Minibinder mutations against a Flavonifractor plautii DUF551 protein

The target is the DUF551 domain-containing protein from Flavonifractor plautii.

Target sequence: MSKWISVKERLPTSSAKYIACVRDRNDAKWTVCADWSCEMRSWFGEFGEIKNKVTHWMPLPDPPKEDMA

Starting minibinder: MRVRITPDLSDDGVYQVRAPEGLLVAVKVERNKLFVIVQDEDGNPAIAEYDNVEELIRRGARLEISGKIIVDVVSVKRDGDDVDIEFEIRPA

A model of the two together, with the target as the first chain:
């Protein structure tokens, strides 16, 4: 349902938190929750600017709908 | 288990990998300084600071997180501004 958006096709238009897919030089991939800054055109994590290559991003999913306690 | 991070000393910022059990292992470059960062799934961090990569080579690093996990630096190789750091992750 949710769909990865390639950074080569477009970048986020709002400075906000997204799910980002990152890659290292050995093709290992993983996902992180990262802030995109429109002003700096960079991705930021808790510890600073993320230097891993970000290949894709998508909006955060809505919280789960868990009704009962 | 082993993970690797390959920072570029000329490009300040955070170089990170996701390791098993929700662990985050990262190296932050800030000018010539290095920070070795480990964060568990709950967000608890352990951080060690080094004035340069030569200090990291000499001192090594061992970080314990949550009393459960030990992360050791087991190899540091440098080629100019490219650094290749290998970590071993094991139970405490």
């Amino acid at each position: 349902m949710s769909k990865w958006i390639s950074v080569k096709e477009r970048l986020p238009t709002s400075s906000a938190k997204y799910i980002a897919c990152v890659r290292d030089r050995n093709d290992a991939k993983w996902t992180v929750c990262a802030d995109w800054s429109c002003e700096m055109r960079s991705w930021f994590g808790e510890f600073g600017e993320i230097k891993n290559k970000v290949t894709h991003w998508m909006p955060l999913p809505d919280p789960p709908k868990e009704d009962m306690a | 288990m082993r993970v690797r991070i390959t920072p570029d000393l000329s490009d300040d910022g955070v170089y990170q990998v996701r390791a098993p059990e929700g662990l985050l292992v990262a190296v932050k470059v800030e000018r010539n300084k290095l920070f070795v960062i480990v964060q568990d799934e709950d967000g608890n961090p352990a951080i060690a600071e080094y004035d340069n990569v030569e200090e990291l080579i000499r001192r090594g690093a061992r970080l314990e997180i949550s009393g459960k996990i030990i992360v050791d630096v087991v190899s540091v190789k440098r080629d100019g501004d490219d650094v290749d750091i290998e970590f071993e992750i094991r139970p405490a």

All structures and binding outcomes described here come from a structure prediction model, not from measurements.

The first candidate, Asp12Ile, scores far below the starting design, which remains the current lead. The binder's Asp12 sits in a loop and only grazes target Lys51, yet with isoleucine there the binder cannot be placed reliably on the target. So slight a contact explains little, though the loop may prefer a polar or acidic side chain here.

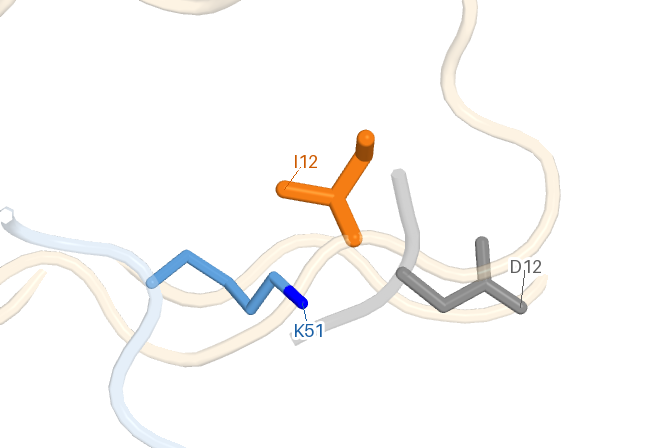
Asp12Ile overlaid on the earlier pose near target Lys51, with the old side chain gray, the new one orange and the target's residues blue. These views use one predicted model apiece and draw its polar contacts as dashes; the discussion ignores those that don't recur across predictions.

Asp11Ile + Asp12Gln also scores far below the current lead. In the same binder loop, Asp11 rests against target Lys51 and forms a salt bridge with it. The candidate removes two negative charges near that lysine and has no dependable pose, but the effects of its two mutations cannot be separated.

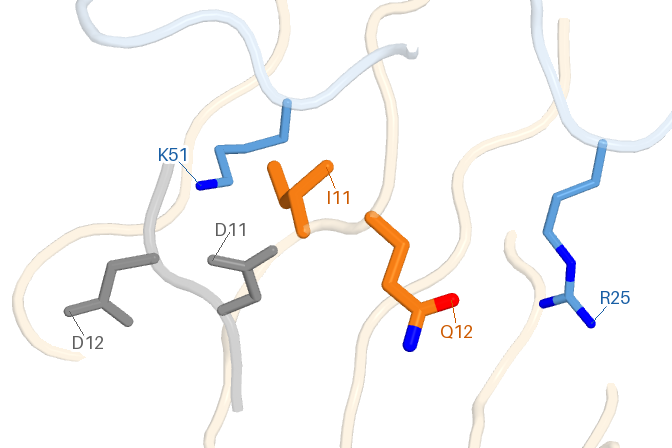
Asp11Ile + Asp12Gln overlaid on the earlier pose, with target Arg25 and Lys51.

With Lys28Pro, the design scores far below the current lead. Lys28, in the binder's third strand, donates a hydrogen bond to the backbone of target Phe47. Proline cannot make that bond and tends to disrupt strands, and either effect could explain why no convincing complex is predicted.

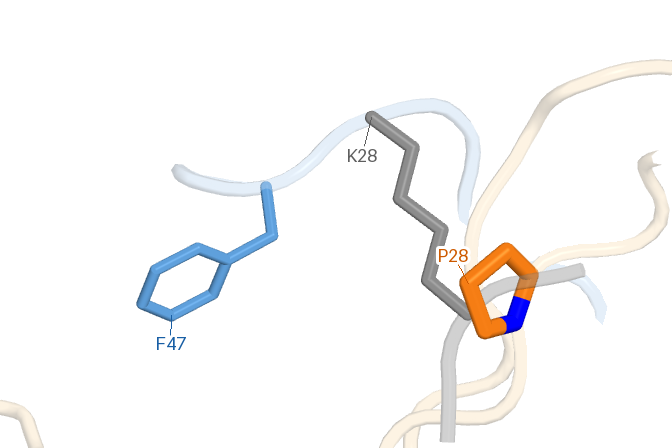
Lys28Pro overlaid on the earlier pose, with target Phe47.

Val17Thr scores about level with the current lead and is not kept. In the binder's second strand, valine lies against target Trp30, whereas the similarly shaped threonine makes a hydrogen bond to target Asp24. Trading the nonpolar contact for a polar one appears to be an even exchange.

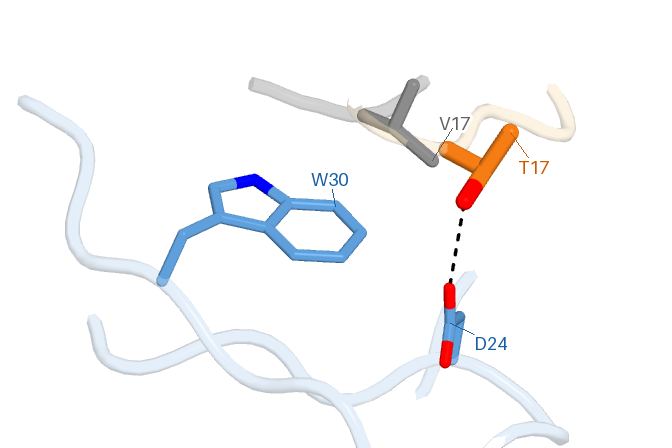
Val17Thr, with target Asp24 and Trp30.

Asp12Glu scores much the same as the current lead, which stays in place. The longer side chain brushes target Glu49 as well as Lys51 without gaining a firm contact. Set beside the isoleucine result, this suggests that acidic or polar character matters more than exact length at binder position 12.

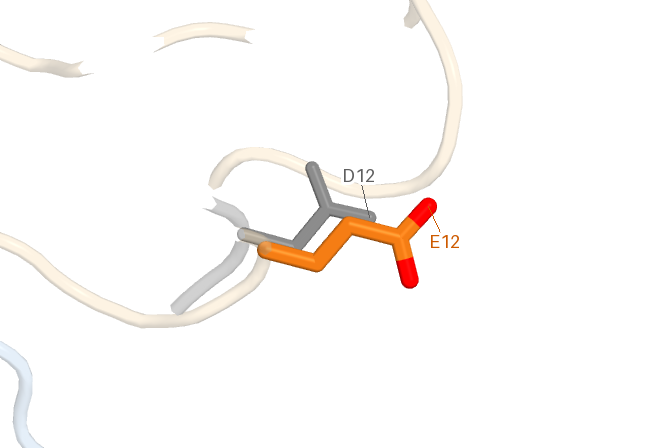
Asp12Glu, with no target residue near enough to be drawn.

The Asp11Pro candidate scores far below the current lead. It removes the binder carboxylate that pairs with target Lys51, and the placement of the binder becomes uncertain. Proline also restricts the loop's backbone, so the missing salt bridge may be only part of the cause.

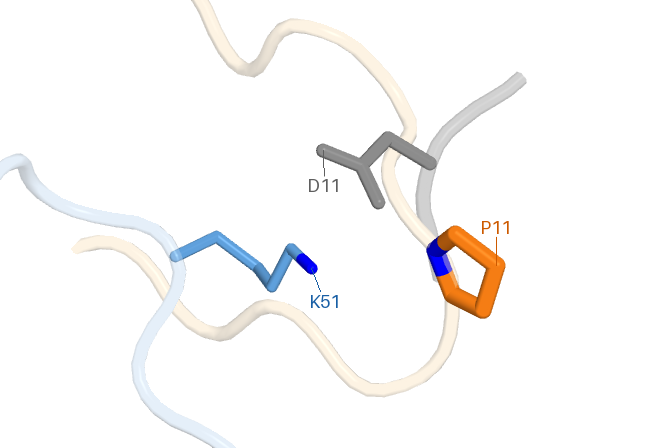
Asp11Pro overlaid on the earlier pose, with target Lys51.

Val17Ala scores above the current lead and takes its place. Alanine keeps only a trace of valine's contact with target Trp30, while elsewhere binder Asp82 gains a salt bridge to target Arg25. The local contacts do not explain the gain, although a smaller side chain might let the binder settle a little differently.

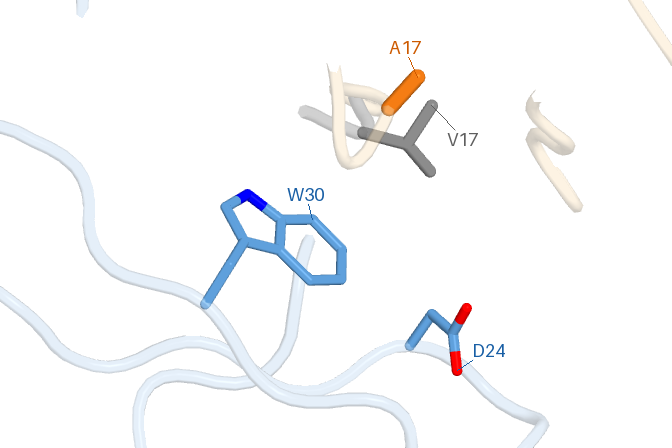
Val17Ala, with target Asp24 and Trp30.

Added to that design, Asp11Tyr + Gln16Trp scores above the current lead, and both mutations are carried forward. Binder Tyr11 gives up the salt bridge and just skims target Lys51. In the binder's second strand, Trp16 retains the backbone hydrogen bond to target Asn52 and adds packing against target Trp30 and Phe47, aromatic partners well suited to a broad indole ring. That packing is a plausible source of the gain, but this candidate alone cannot assign credit.

Other contacts shift too. Binder Arg18 gains a backbone hydrogen bond to target Asp24 and contact with target Ala28, and binder Arg4 comes near the like charge of target Arg25. The binder's Leu24 and Gln39 stop packing against target Phe47, and its Asp82 loses the bridge to target Arg25.

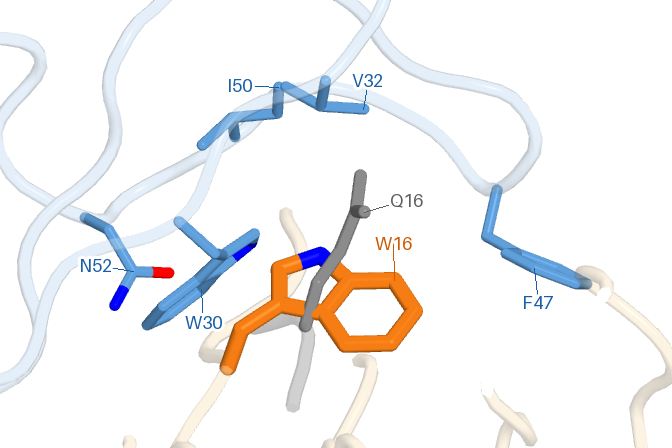
Gln16Trp, with target Trp30, Val32, Phe47, Ile50 and Asn52.

Trp16Val scores far below the current lead. Valine still meets target Trp30 and keeps the backbone bond to target Asn52, but it does not reach target Phe47. Binder Arg18 loses its new contacts, and neither the return of binder Gln39 to target Phe47 nor the separation of binder Arg4 from target Arg25 makes up the difference. Position 16 seems to benefit from spanning both of the target's aromatic rings.

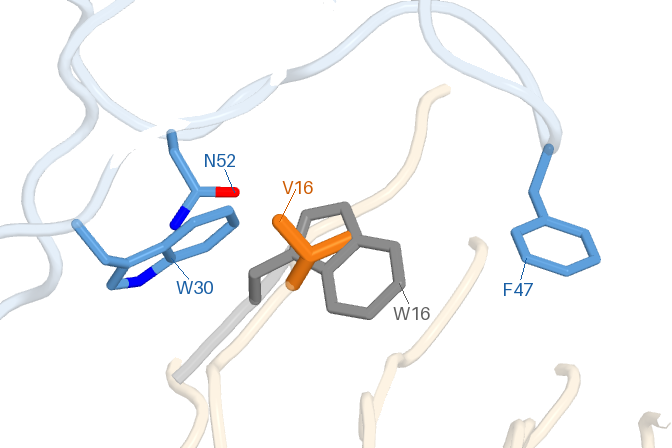
Trp16Val, with target Trp30, Phe47 and Asn52.

At the same position, Trp16His likewise scores far below the current lead. No reliable arrangement of the complex emerges, so an aromatic ring alone is apparently not enough. Histidine is smaller and more polar than tryptophan and probably covers target Trp30 and Phe47 less well.

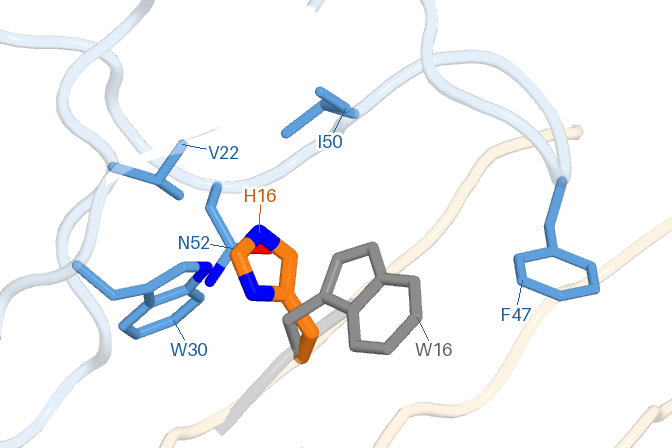
Trp16His overlaid on the earlier pose, with target Val22, Trp30, Phe47, Ile50 and Asn52.

The pair Tyr15Val + Ile37Met scores far below the current lead. Binder Tyr15, in the second strand, lies against target Lys51, and binder Ile37, in the fourth, against target Phe47. The candidate has no trustworthy pose. Valine's shorter reach, methionine's greater flexibility or both could be responsible.

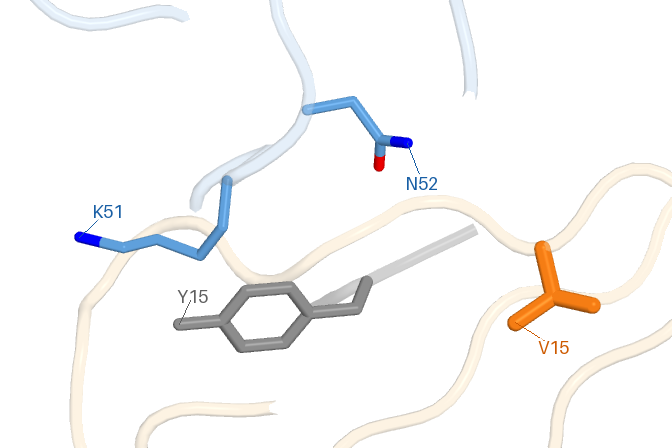
Tyr15Val overlaid on the earlier pose, with target Lys51 and Asn52.

Gly13Trp gives a design that scores far below the current lead. Gly13, in the binder's second strand, has only glancing contact with target Glu49 and Lys51, and with tryptophan there the model finds no clear docking position. The large ring may crowd the site, or the backbone may need glycine's conformational freedom.

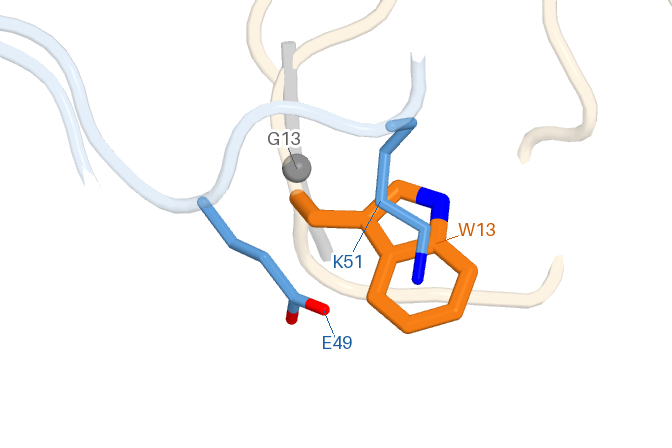
Gly13Trp overlaid on the earlier pose, with target Glu49 and Lys51.

Val14Ile + Pro45Asn scores below the current lead. Binder position 14, in the second strand, keeps its backbone-to-backbone hydrogen bonds with target Glu49 and Lys51 and its contact with target Phe47, but the larger isoleucine meets target Ile50 in place of Gly48. In the binder's fifth strand, Asn45 touches target Phe47 as proline did. The cost could lie in the altered fit at 14 or in a more polar neighbor for the phenyl ring at 45.

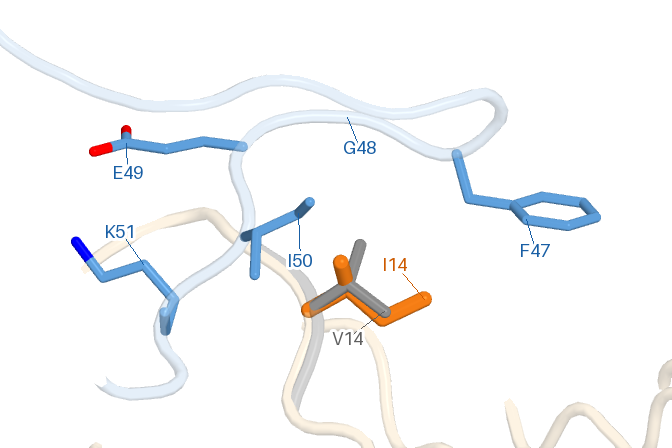
Val14Ile, with target Phe47, Gly48, Glu49, Ile50 and Lys51.

With Ile37Lys, the candidate scores below the current lead. Lysine still lies against target Phe47, but binder Pro45 and Ile47 both lose contact with that ring, while binder Ala17 picks up contact with target Asp24. A charged, flexible side chain probably loosens the nonpolar cluster around the target's phenylalanine.

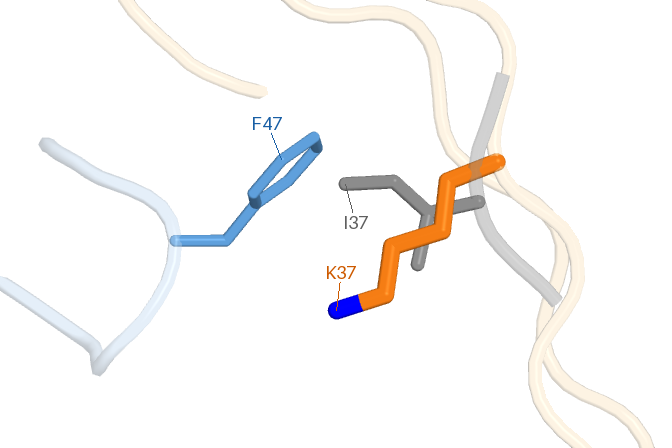
Ile37Lys, with target Phe47.

Gly13Asn scores far below the current lead. As with tryptophan, replacing the binder glycine near target Glu49 and Lys51 leaves the complex poorly defined. Since a modest polar residue and a bulky aromatic one both fail, limited space or backbone geometry is a likelier explanation than side-chain polarity.

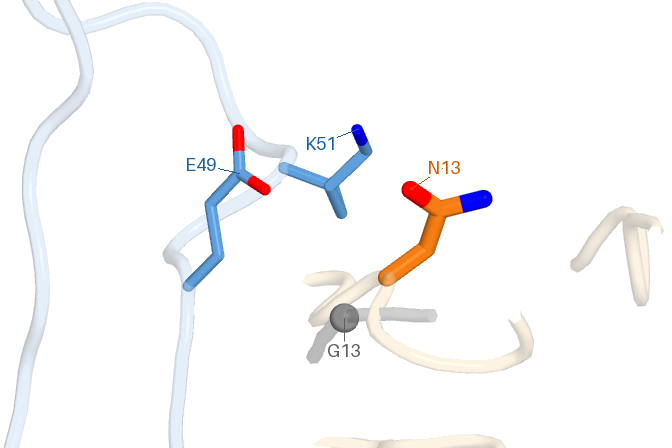
Gly13Asn overlaid on the earlier pose, with target Glu49 and Lys51.

Tyr11Asp scores above the current lead and replaces it. Restoring the binder's original aspartate turns a faint contact with target Lys51 back into a salt bridge, which appears helpful although the tyrosine design managed without it. The new lead differs from the earlier Val17Ala design only by Gln16Trp, so the gain from Asp11Tyr + Gln16Trp can now be credited to the tryptophan.

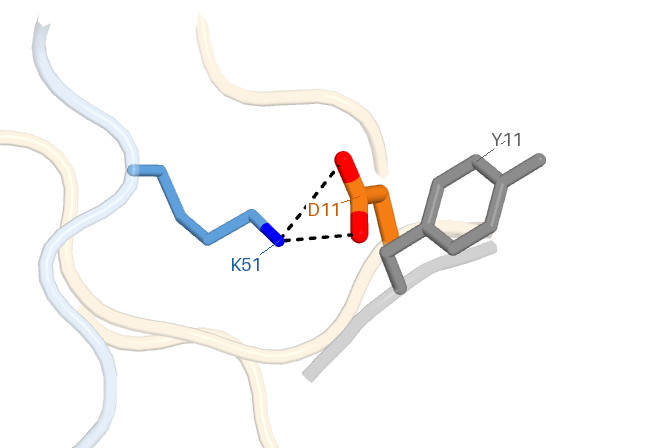
Tyr11Asp, with target Lys51.

Val73Ile scores roughly even with the current lead and is not adopted. Neither side chain at this position in the binder's seventh strand makes lasting contact with the target, consistent with a conservative mutation having little effect.

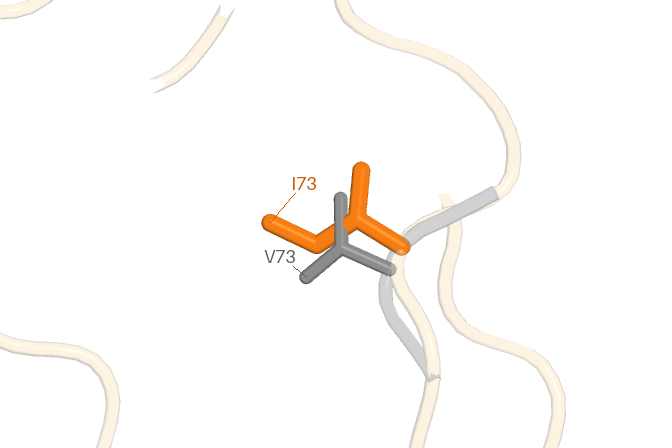
Val73Ile, with no target residue near enough to be drawn.

Val14Thr scores below the current lead. The backbone bonds to target Glu49 and Lys51 persist, but valine's packing against target Phe47 and Gly48 gives way to a hydrogen bond with the Phe47 backbone. Binder Thr6 also loses a hydrogen bond to target Arg25. The same substitution was neutral at binder position 17, which suggests that nonpolar packing counts for more at 14.

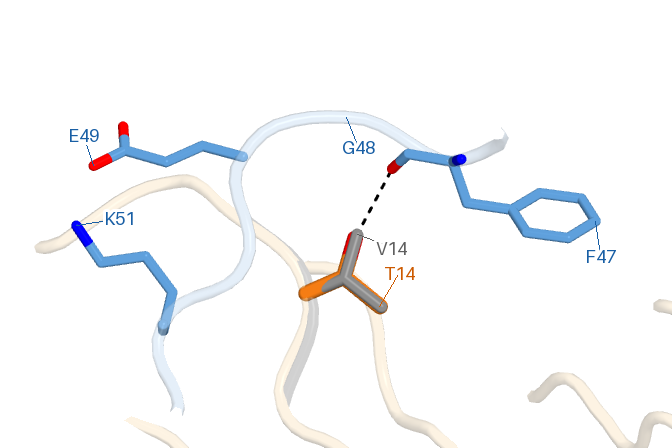
Val14Thr, with target Phe47, Gly48, Glu49 and Lys51.

The best design overall is the starting minibinder with Gln16Trp + Val17Ala. It scores far above the start, and its interface is predicted with confidence.

Final sequence: MRVRITPDLSDDGVYWARAPEGLLVAVKVERNKLFVIVQDEDGNPAIAEYDNVEELIRRGARLEISGKIIVDVVSVKRDGDDVDIEFEIRPA

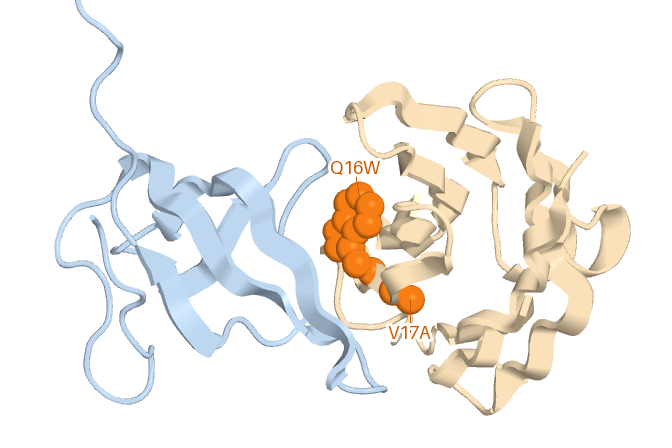
The final complex, with the target pale blue, the binder pale orange and the side chains that differ from the start shown as orange spheres.

Against this target, the predictions favor a binder whose second strand pairs with the target's backbone and covers its Trp30 and Phe47. Binder Val14 supplies the backbone bonds to target Glu49 and Lys51 along with a compact nonpolar side chain, and binder Trp16 spans the two aromatic rings. Alanine is preferred to valine at binder position 17. The binder's Ile37, Pro45 and Ile47 complete a nonpolar surround for target Phe47, while its Arg18 and Leu24 lie against target Trp30.

Around this core, the favored design holds target Lys51 with an acidic residue at binder position 11 and a tyrosine at 15. Hydrogen bonds run from binder Thr6, Arg18, Lys28 and Gln39 to target Arg25, Asp24, the Phe47 backbone and Glu46, respectively, though most of these were not probed directly. The predictions also favor keeping glycine at binder position 13 and an acidic residue at 12, despite their faint contacts. They disfavor proline at 11 or 28, isoleucine at 12, smaller replacements for the tryptophan at 16, and polar or charged side chains at 14 or 37, where the binder meets target Phe47.